# Fitting a helical minibinder to a MoaD/ThiS family protein

The site posed a problem of mixed chemistry. Its strands exposed hydrophobic side chains close to both positive and negative charges, while nearby loops offered backbone hydrogen-bonding groups. A binder had to cover the nonpolar surface without leaving polar groups buried and unpaired.

The target was a MoaD/ThiS family protein from a Deltaproteobacteria bacterium: MARVRVKLAGMIERRMVNQVYEEELEKELRLKELFERLDKKGGRSKRYFKQMLKLPIQPVLLINGEQSDLPEALEKVVKDGDEIALLMPMAGG

The starting design was a helical minibinder of 65 residues: NEYREMLILASLFIEGFKSEGIRDREELEEIIEQFKRVMKNFYGDSPEAEEIVRVTEKIMRRLFQ

All structures and outcomes were computed predictions, not measurements. In each round, a script made substitutions in the incumbent, the best design up to that point. Target residues are labelled as such below, and all others belong to the binder.

## Round 1

With R to K at position 4, L to F at position 12 and E to D at position 20, the binder was predicted to grip the target about as well as before. All three sat in helix 1. K4 reached target L62, and F12 kept the leucine's contacts with target V60, L87 and P89 while adding target M88. The shorter D20 lost target A91. Gains and losses may have cancelled, and the starting design stayed.

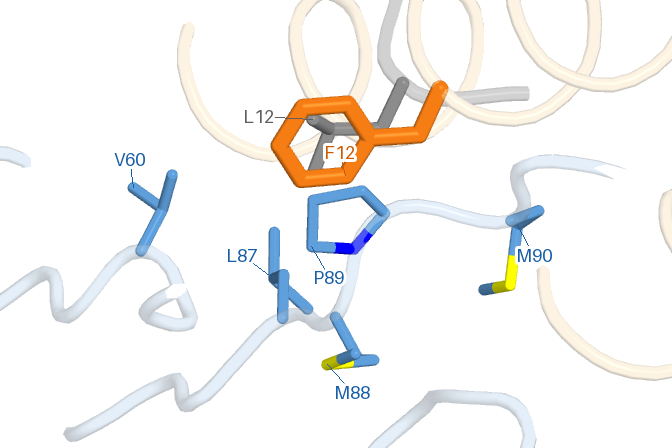
L to F at position 12 beside target V60, L87, M88 and P89, with the old side chain gray, the new one orange and target residues blue. Here and below, any dashes link polar atoms that lie close in one sampled model; the text counts only contacts that most of the models share.

## Round 2

The binder with E to L at position 20, R to D at position 37 and K to E at position 58 was expected to bind about as avidly as the incumbent. L20 gave up target A91 and only grazed target M90. In helix 2, D37 kept the backbone hydrogen bond to target N18, an interaction that needs no particular side chain. Position 58, in helix 3, made no steady contact with either charge. Nothing was carried forward.

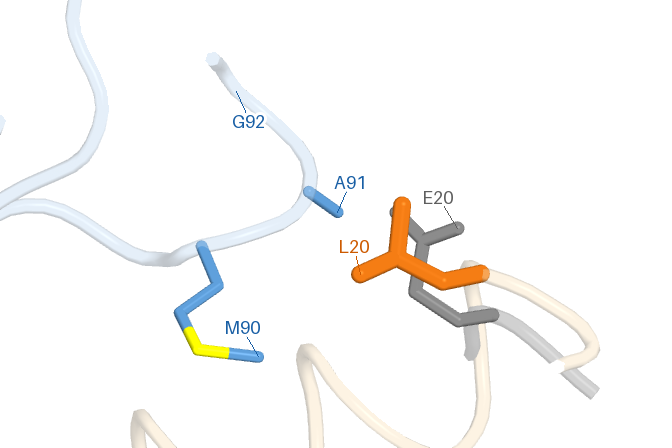
E to L at position 20, with target M90, A91 and G92.

## Round 3

With I to A at position 8, R to H at position 37 and F to V at position 42, the design ranked below the incumbent in predicted binding. A8 only brushed target L62, where isoleucine had rested, and H37 lost the hydrogen bond to target N18. In helix 2, F42 had covered target K7, L8, A9 and V20, but valine missed target L8 and A9. Reduced hydrophobic coverage was a plausible cause.

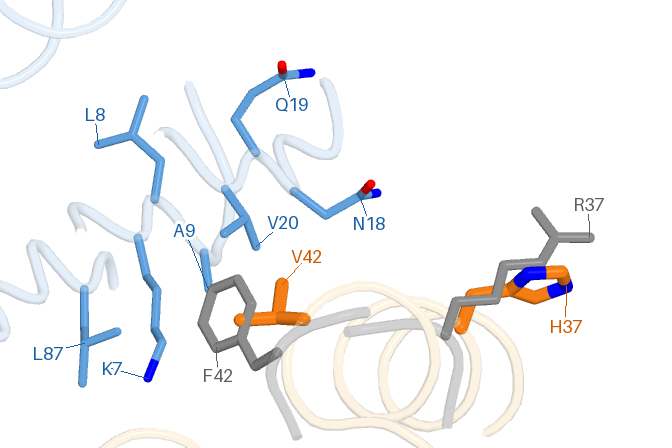
F to V at position 42 and R to H at position 37, with target K7, L8, A9, N18 and V20.

## Round 4

For L to F at position 9, L to I at position 12 and F to W at position 13, the predicted binding outlook was negative. These helix 1 residues kept their partners: F9 met target L87, I12 met target V60, L87 and P89, and W13 met target M16 and M90. R37 lost its hydrogen bond to target N18, but that had also happened in round 1 without a penalty. The contacts did not explain the decline.

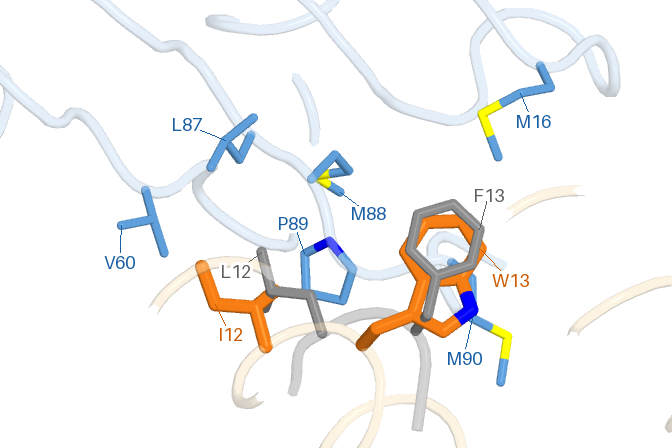
L to I at position 12 and F to W at position 13, with target M16, V60, L87, P89 and M90.

## Round 5

With E to D at position 20, Q to M at position 34 and V to L at position 38, the modelled grip was far worse. D20 again left target A91, while M34 stayed against target M16. L38, a turn further along helix 2, exchanged target M16 for target A9. Because D20 had been tolerated in round 1, suspicion fell on the helix 2 pair, though neither was tested alone.

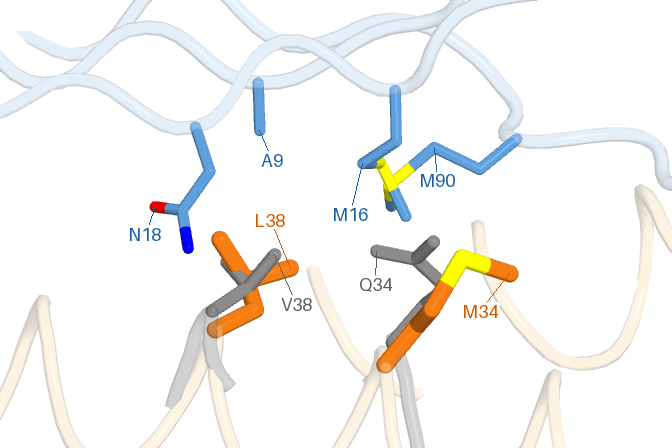
V to L at position 38 and Q to M at position 34, with target A9, M16 and N18.

## Round 6

The binder with N to M at position 1, E to D at position 2 and F to L at position 42 was expected to bind far less avidly than the incumbent. M1 settled against target N64 and G65, and D2 preserved the salt bridge to target K7. L42 held only target K7, abandoning target L8, A9 and V20. As in round 3, an aliphatic side chain seemed a poor replacement for the broad ring.

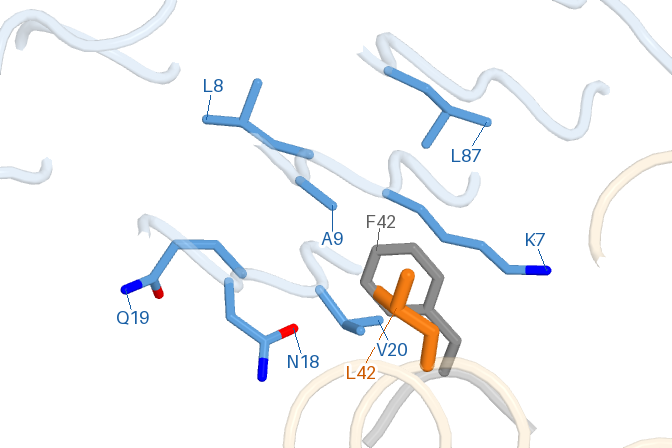
F to L at position 42, with target K7, L8, A9 and V20.

## Round 7

With N to S at position 1, E to K at position 2 and R to F at position 4, the design ranked above the incumbent in predicted binding. E2 had paired with target K7 but lay near the like charge of target E83. K2 turned that probable repulsion into a salt bridge. S1 formed a backbone-to-backbone hydrogen bond with target G65, and F4 lay against hydrophobic target L62, whereas arginine had only skimmed target G65 and E66. Any of these could have helped, and all three passed into the new incumbent.

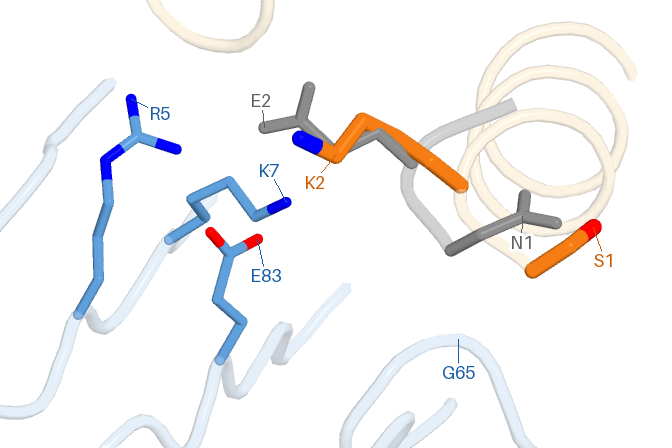
N to S at position 1 and E to K at position 2, with target K7, G65 and E83.

## Round 8

For K to R at position 2, F to I at position 13 and I to V at position 31, the computed binding outlook was negative. R2 kept the salt bridge to target E83 but approached the positive charge of target K7. I13 touched target M90 without reaching target M16, and position 31 remained out of steady contact. Either repulsion or the lost methionine contact could have been responsible.

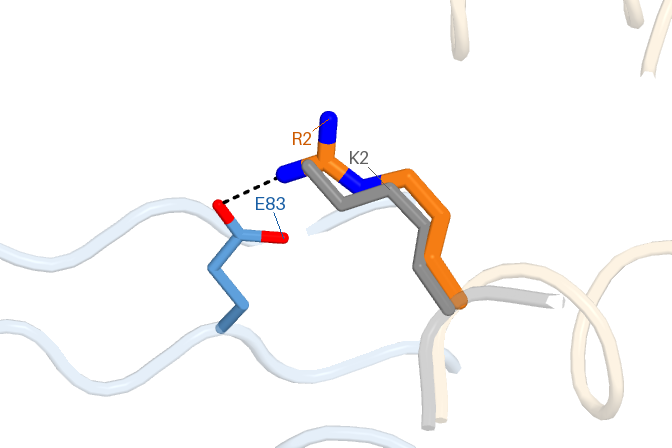
K to R at position 2, with target E83.

## Round 9

With L to K at position 12, F to M at position 13 and F to Q at position 42, the binder was predicted to grip far worse. It could not be placed reliably on the target, so no new contacts could be read. L12 had rested on target L87 and P89, and F42 had spanned target K7 to A9. Putting charged or polar groups on both patches probably removed much of the drive to associate.

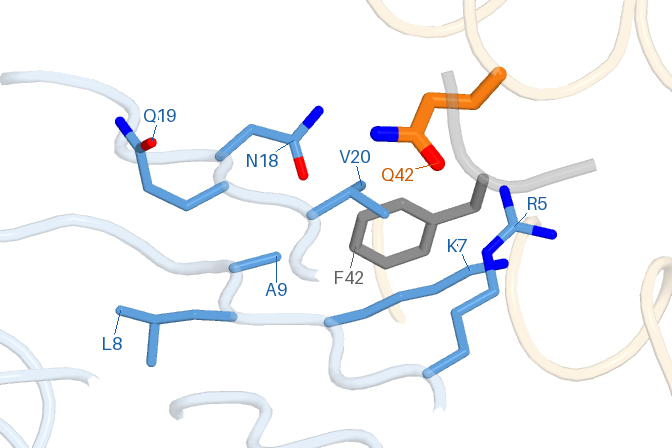
F to Q at position 42, with target R5, K7, L8, A9 and V20.

## Round 10

The binder with S to T at position 1, K to H at position 2 and F to D at position 42 was expected to bind far less avidly than the incumbent. T1 lost target G65, and H2 offered target E83 a hydrogen bond in place of a salt bridge. D42 made a salt bridge with target K7 and a hydrogen bond with target N18, and the binder shifted on the surface. These polar contacts apparently could not repay the losses at the ring and the N-terminus.

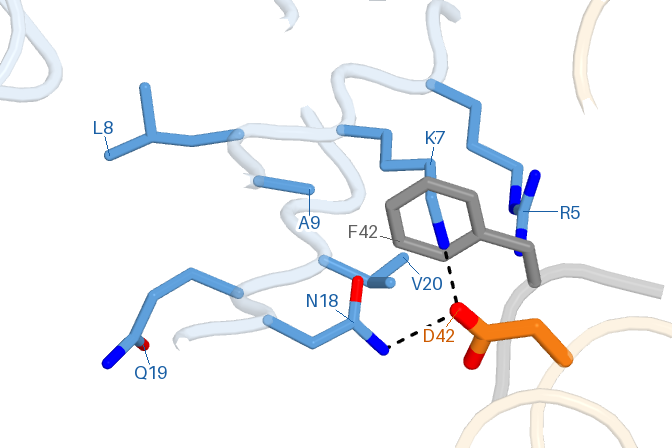
F to D at position 42, with target K7, A9, N18 and V20.

## Round 11

With E to L at position 20, I to F at position 31 and R to D at position 37, the design ranked above the incumbent in predicted binding. L20 kept contact with target A91 but lost the glutamate's hydrogen bond to the backbone of target G92. F31 came just within reach of target M16 and M90, while D37, like the arginine, only grazed target N18.

These modest changes did not clearly explain the gain. L20 and D37 had appeared in neutral round 2, which hinted at a benefit from an aromatic ring near the methionines, but the background there was different. All three substitutions were carried forward.

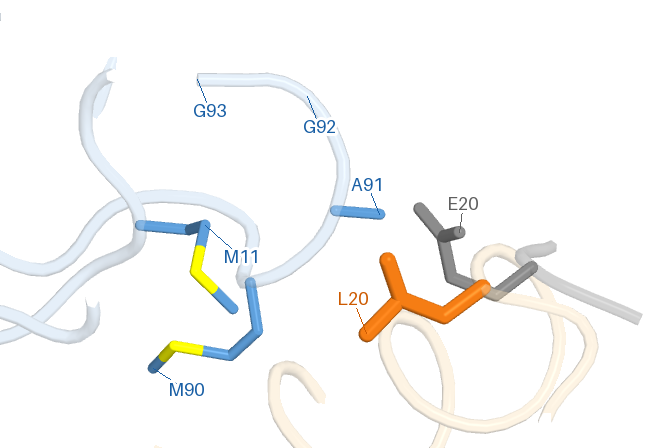
E to L at position 20, with target M11, M90, A91 and G92.

## Round 12

For S to N at position 19, L to V at position 20 and F to R at position 31, the predicted binding outlook was negative. N19 lost a faint contact with target A91, while V20 touched target A91 and G92. R31 lay against target M11 instead of near target M16 and M90. A charge among methionines may have been costly, despite added contacts elsewhere.

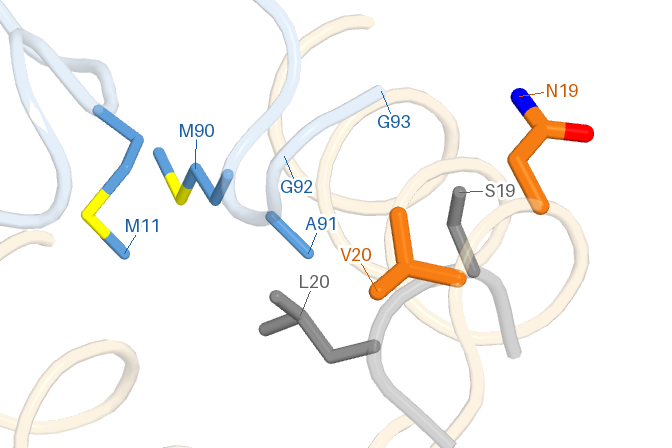
L to V at position 20 and S to N at position 19, with target M90, A91 and G92.

## Round 13

With K to P at position 2, L to M at position 9 and L to R at position 12, the modelled grip was far worse. P2 made no salt bridge to target E83, and neighbouring S1 lost its bond to target G65. M9 added target A9. R12 hydrogen-bonded to the backbone of target M88 but brought a charge beside hydrophobic target L87. Both that mismatch and the loosened N-terminus were plausible causes.

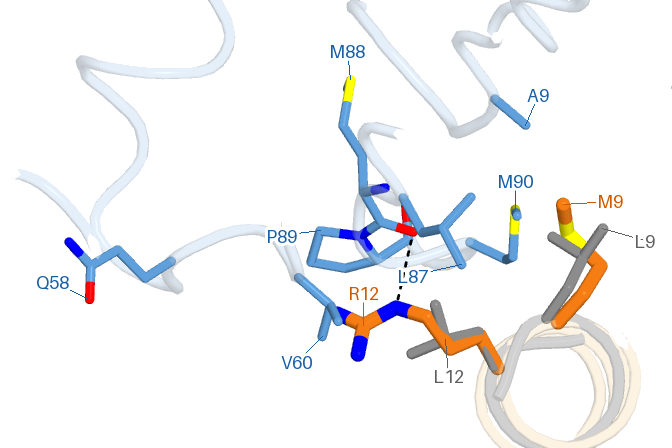
L to R at position 12 and L to M at position 9, with target A9, L87, M88 and M90.

## Round 14

The binder with F to V at position 4, F to L at position 13 and G to Q at position 16 was expected to bind far less avidly than the incumbent. V4 no longer reached target L62, L13 lost target M90, and the bond from S1 to target G65 disappeared. Q16 gained contact with target M11 and M90, but this apparently did not make up for removing two rings from helix 1.

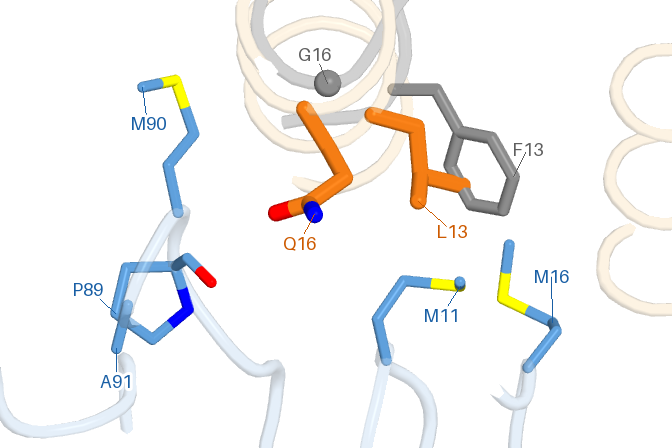
G to Q at position 16 and F to L at position 13, with target M11, M16 and M90.

## Round 15

With I to Y at position 8, L to M at position 9 and F to R at position 13, the design ranked below the incumbent in predicted binding. Y8 kept target V60, extended to target L87 and M90, and hydrogen-bonded to the backbone of target M88 and M90. However, the binder shifted, M9 and L12 left target L87, and R13 lost target M90. The new contacts seemed to come at the expense of existing hydrophobic packing.

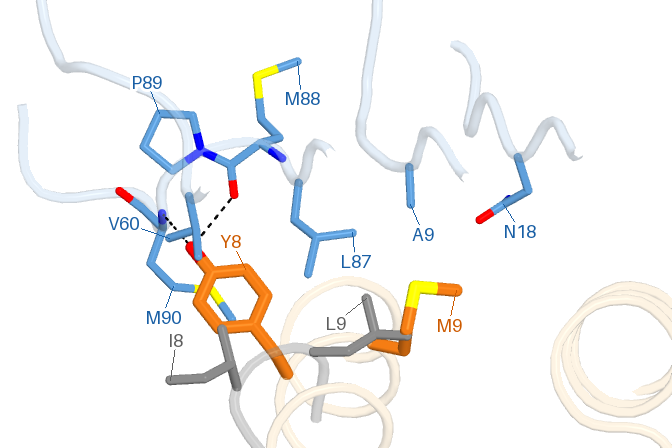
I to Y at position 8 and L to M at position 9, with target A9, V60, L87, M88 and M90.

## Round 16

For K to H at position 2, Q to W at position 34 and D to L at position 37, the computed binding outlook was strongly negative. W34 spread beyond target M16 to target G10, M11 and P89 and hydrogen-bonded to the backbone of target V17. L37 remained peripheral. Meanwhile H2 lost the salt bridge to target E83, keeping a hydrogen bond, and S1 and F4 released target G65 and L62. The N-terminal losses may have outweighed the tryptophan's added surface.

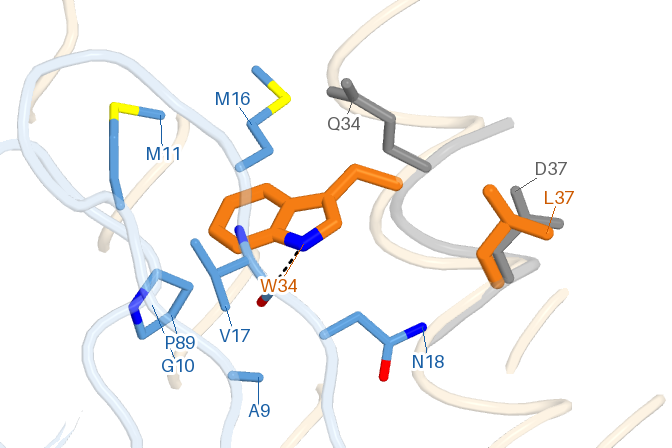
Q to W at position 34 and D to L at position 37, with target G10, M11, M16, V17 and N18.

## Round 17

With S to Q at position 1, F to R at position 31 and D to H at position 37, the binder was predicted to grip far worse. Q1 lost the backbone hydrogen bond to target G65, and H37 still only skimmed target N18. R31 touched target M90 but sat near positively charged target R14. Repulsion there, or the missing hydrogen bond, could have accounted for the drop.

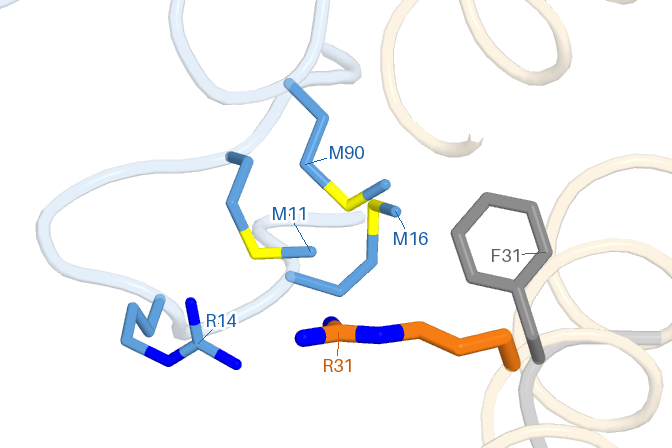
F to R at position 31, with target M11, R14, M16 and M90.

## Round 18

The binder with I to E at position 8, F to L at position 31 and V to I at position 38 was expected to bind far less avidly than the incumbent. E8 lost target V60, and L31 fell short of the target methionines. I38 added target A9 and M16, although nearby N41 no longer nestled against target N18. Replacing a hydrophobic contact with a carboxylate at position 8 was one likely cost.

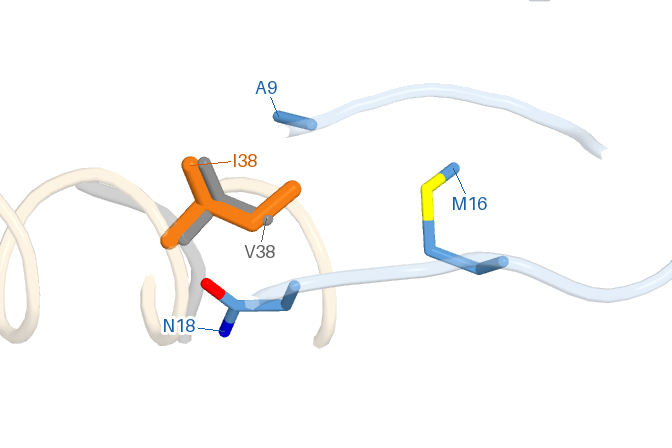
V to I at position 38, with target A9, M16 and N18.

## Round 19

With S to A at position 19, V to A at position 38 and F to I at position 42, the design ranked far below the incumbent in predicted binding. A19 still brushed target A91, and A38 still met target N18. I42 lost target L8 and A9 along with the backbone hydrogen bond to target R5, and K2 lost its salt bridge to target E83. The missing ring was again a reasonable suspect.

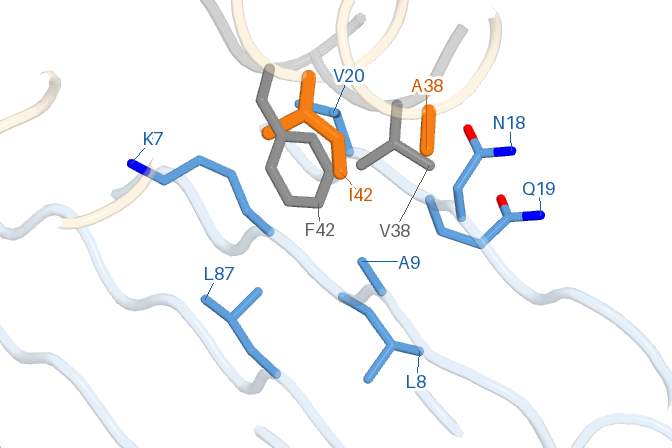
F to I at position 42 and V to A at position 38, with target K7, L8, A9, N18 and V20.

## The final design

The best design came from round 11 and included the substitutions of round 7. Its predicted binding ranked far above that of the start, and its interface was modelled with confidence.

Final sequence: SKYFEMLILASLFIEGFKSLGIRDREELEEFIEQFKDVMKNFYGDSPEAEEIVRVTEKIMRRLFQ

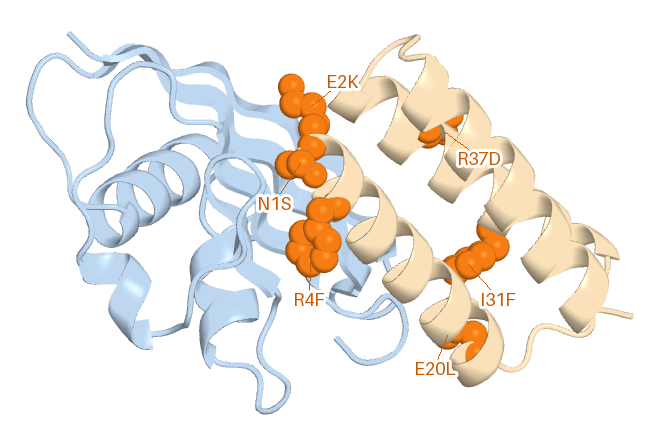
The final complex, with the target pale blue, the binder pale orange and side chains that differ from the start as orange spheres.

## What this target wants from a binder

Substitutions always came in groups, so preferences at single positions remained inferences. The most consistent was for phenylalanine at position 42, across target K7, L8, A9 and V20. Every design with V, L, I, Q or D there ranked lower.

At the N-terminus, the predictions favored S1 bonded to the backbone of target G65, K2 paired with target E83, and F4 on target L62. E5, which paired with target K7, and N41, which hydrogen-bonded to target N18, were never varied.

Along helix 1, they favored aliphatic I8, L9 and L12 over target V60 and L87, with F13 bridging target M16 and M90. In helix 2, Q34 and V38 fared better than the alternatives tried beside target M16 and N18. L20, F31 and D37 were favored as a set at the edge of the interface.

The predictions argued against charges at positions 8, 12, 13 and 31, against replacing the interface phenylalanines, and against bulky substitutions whose new contacts came with the loss of established ones.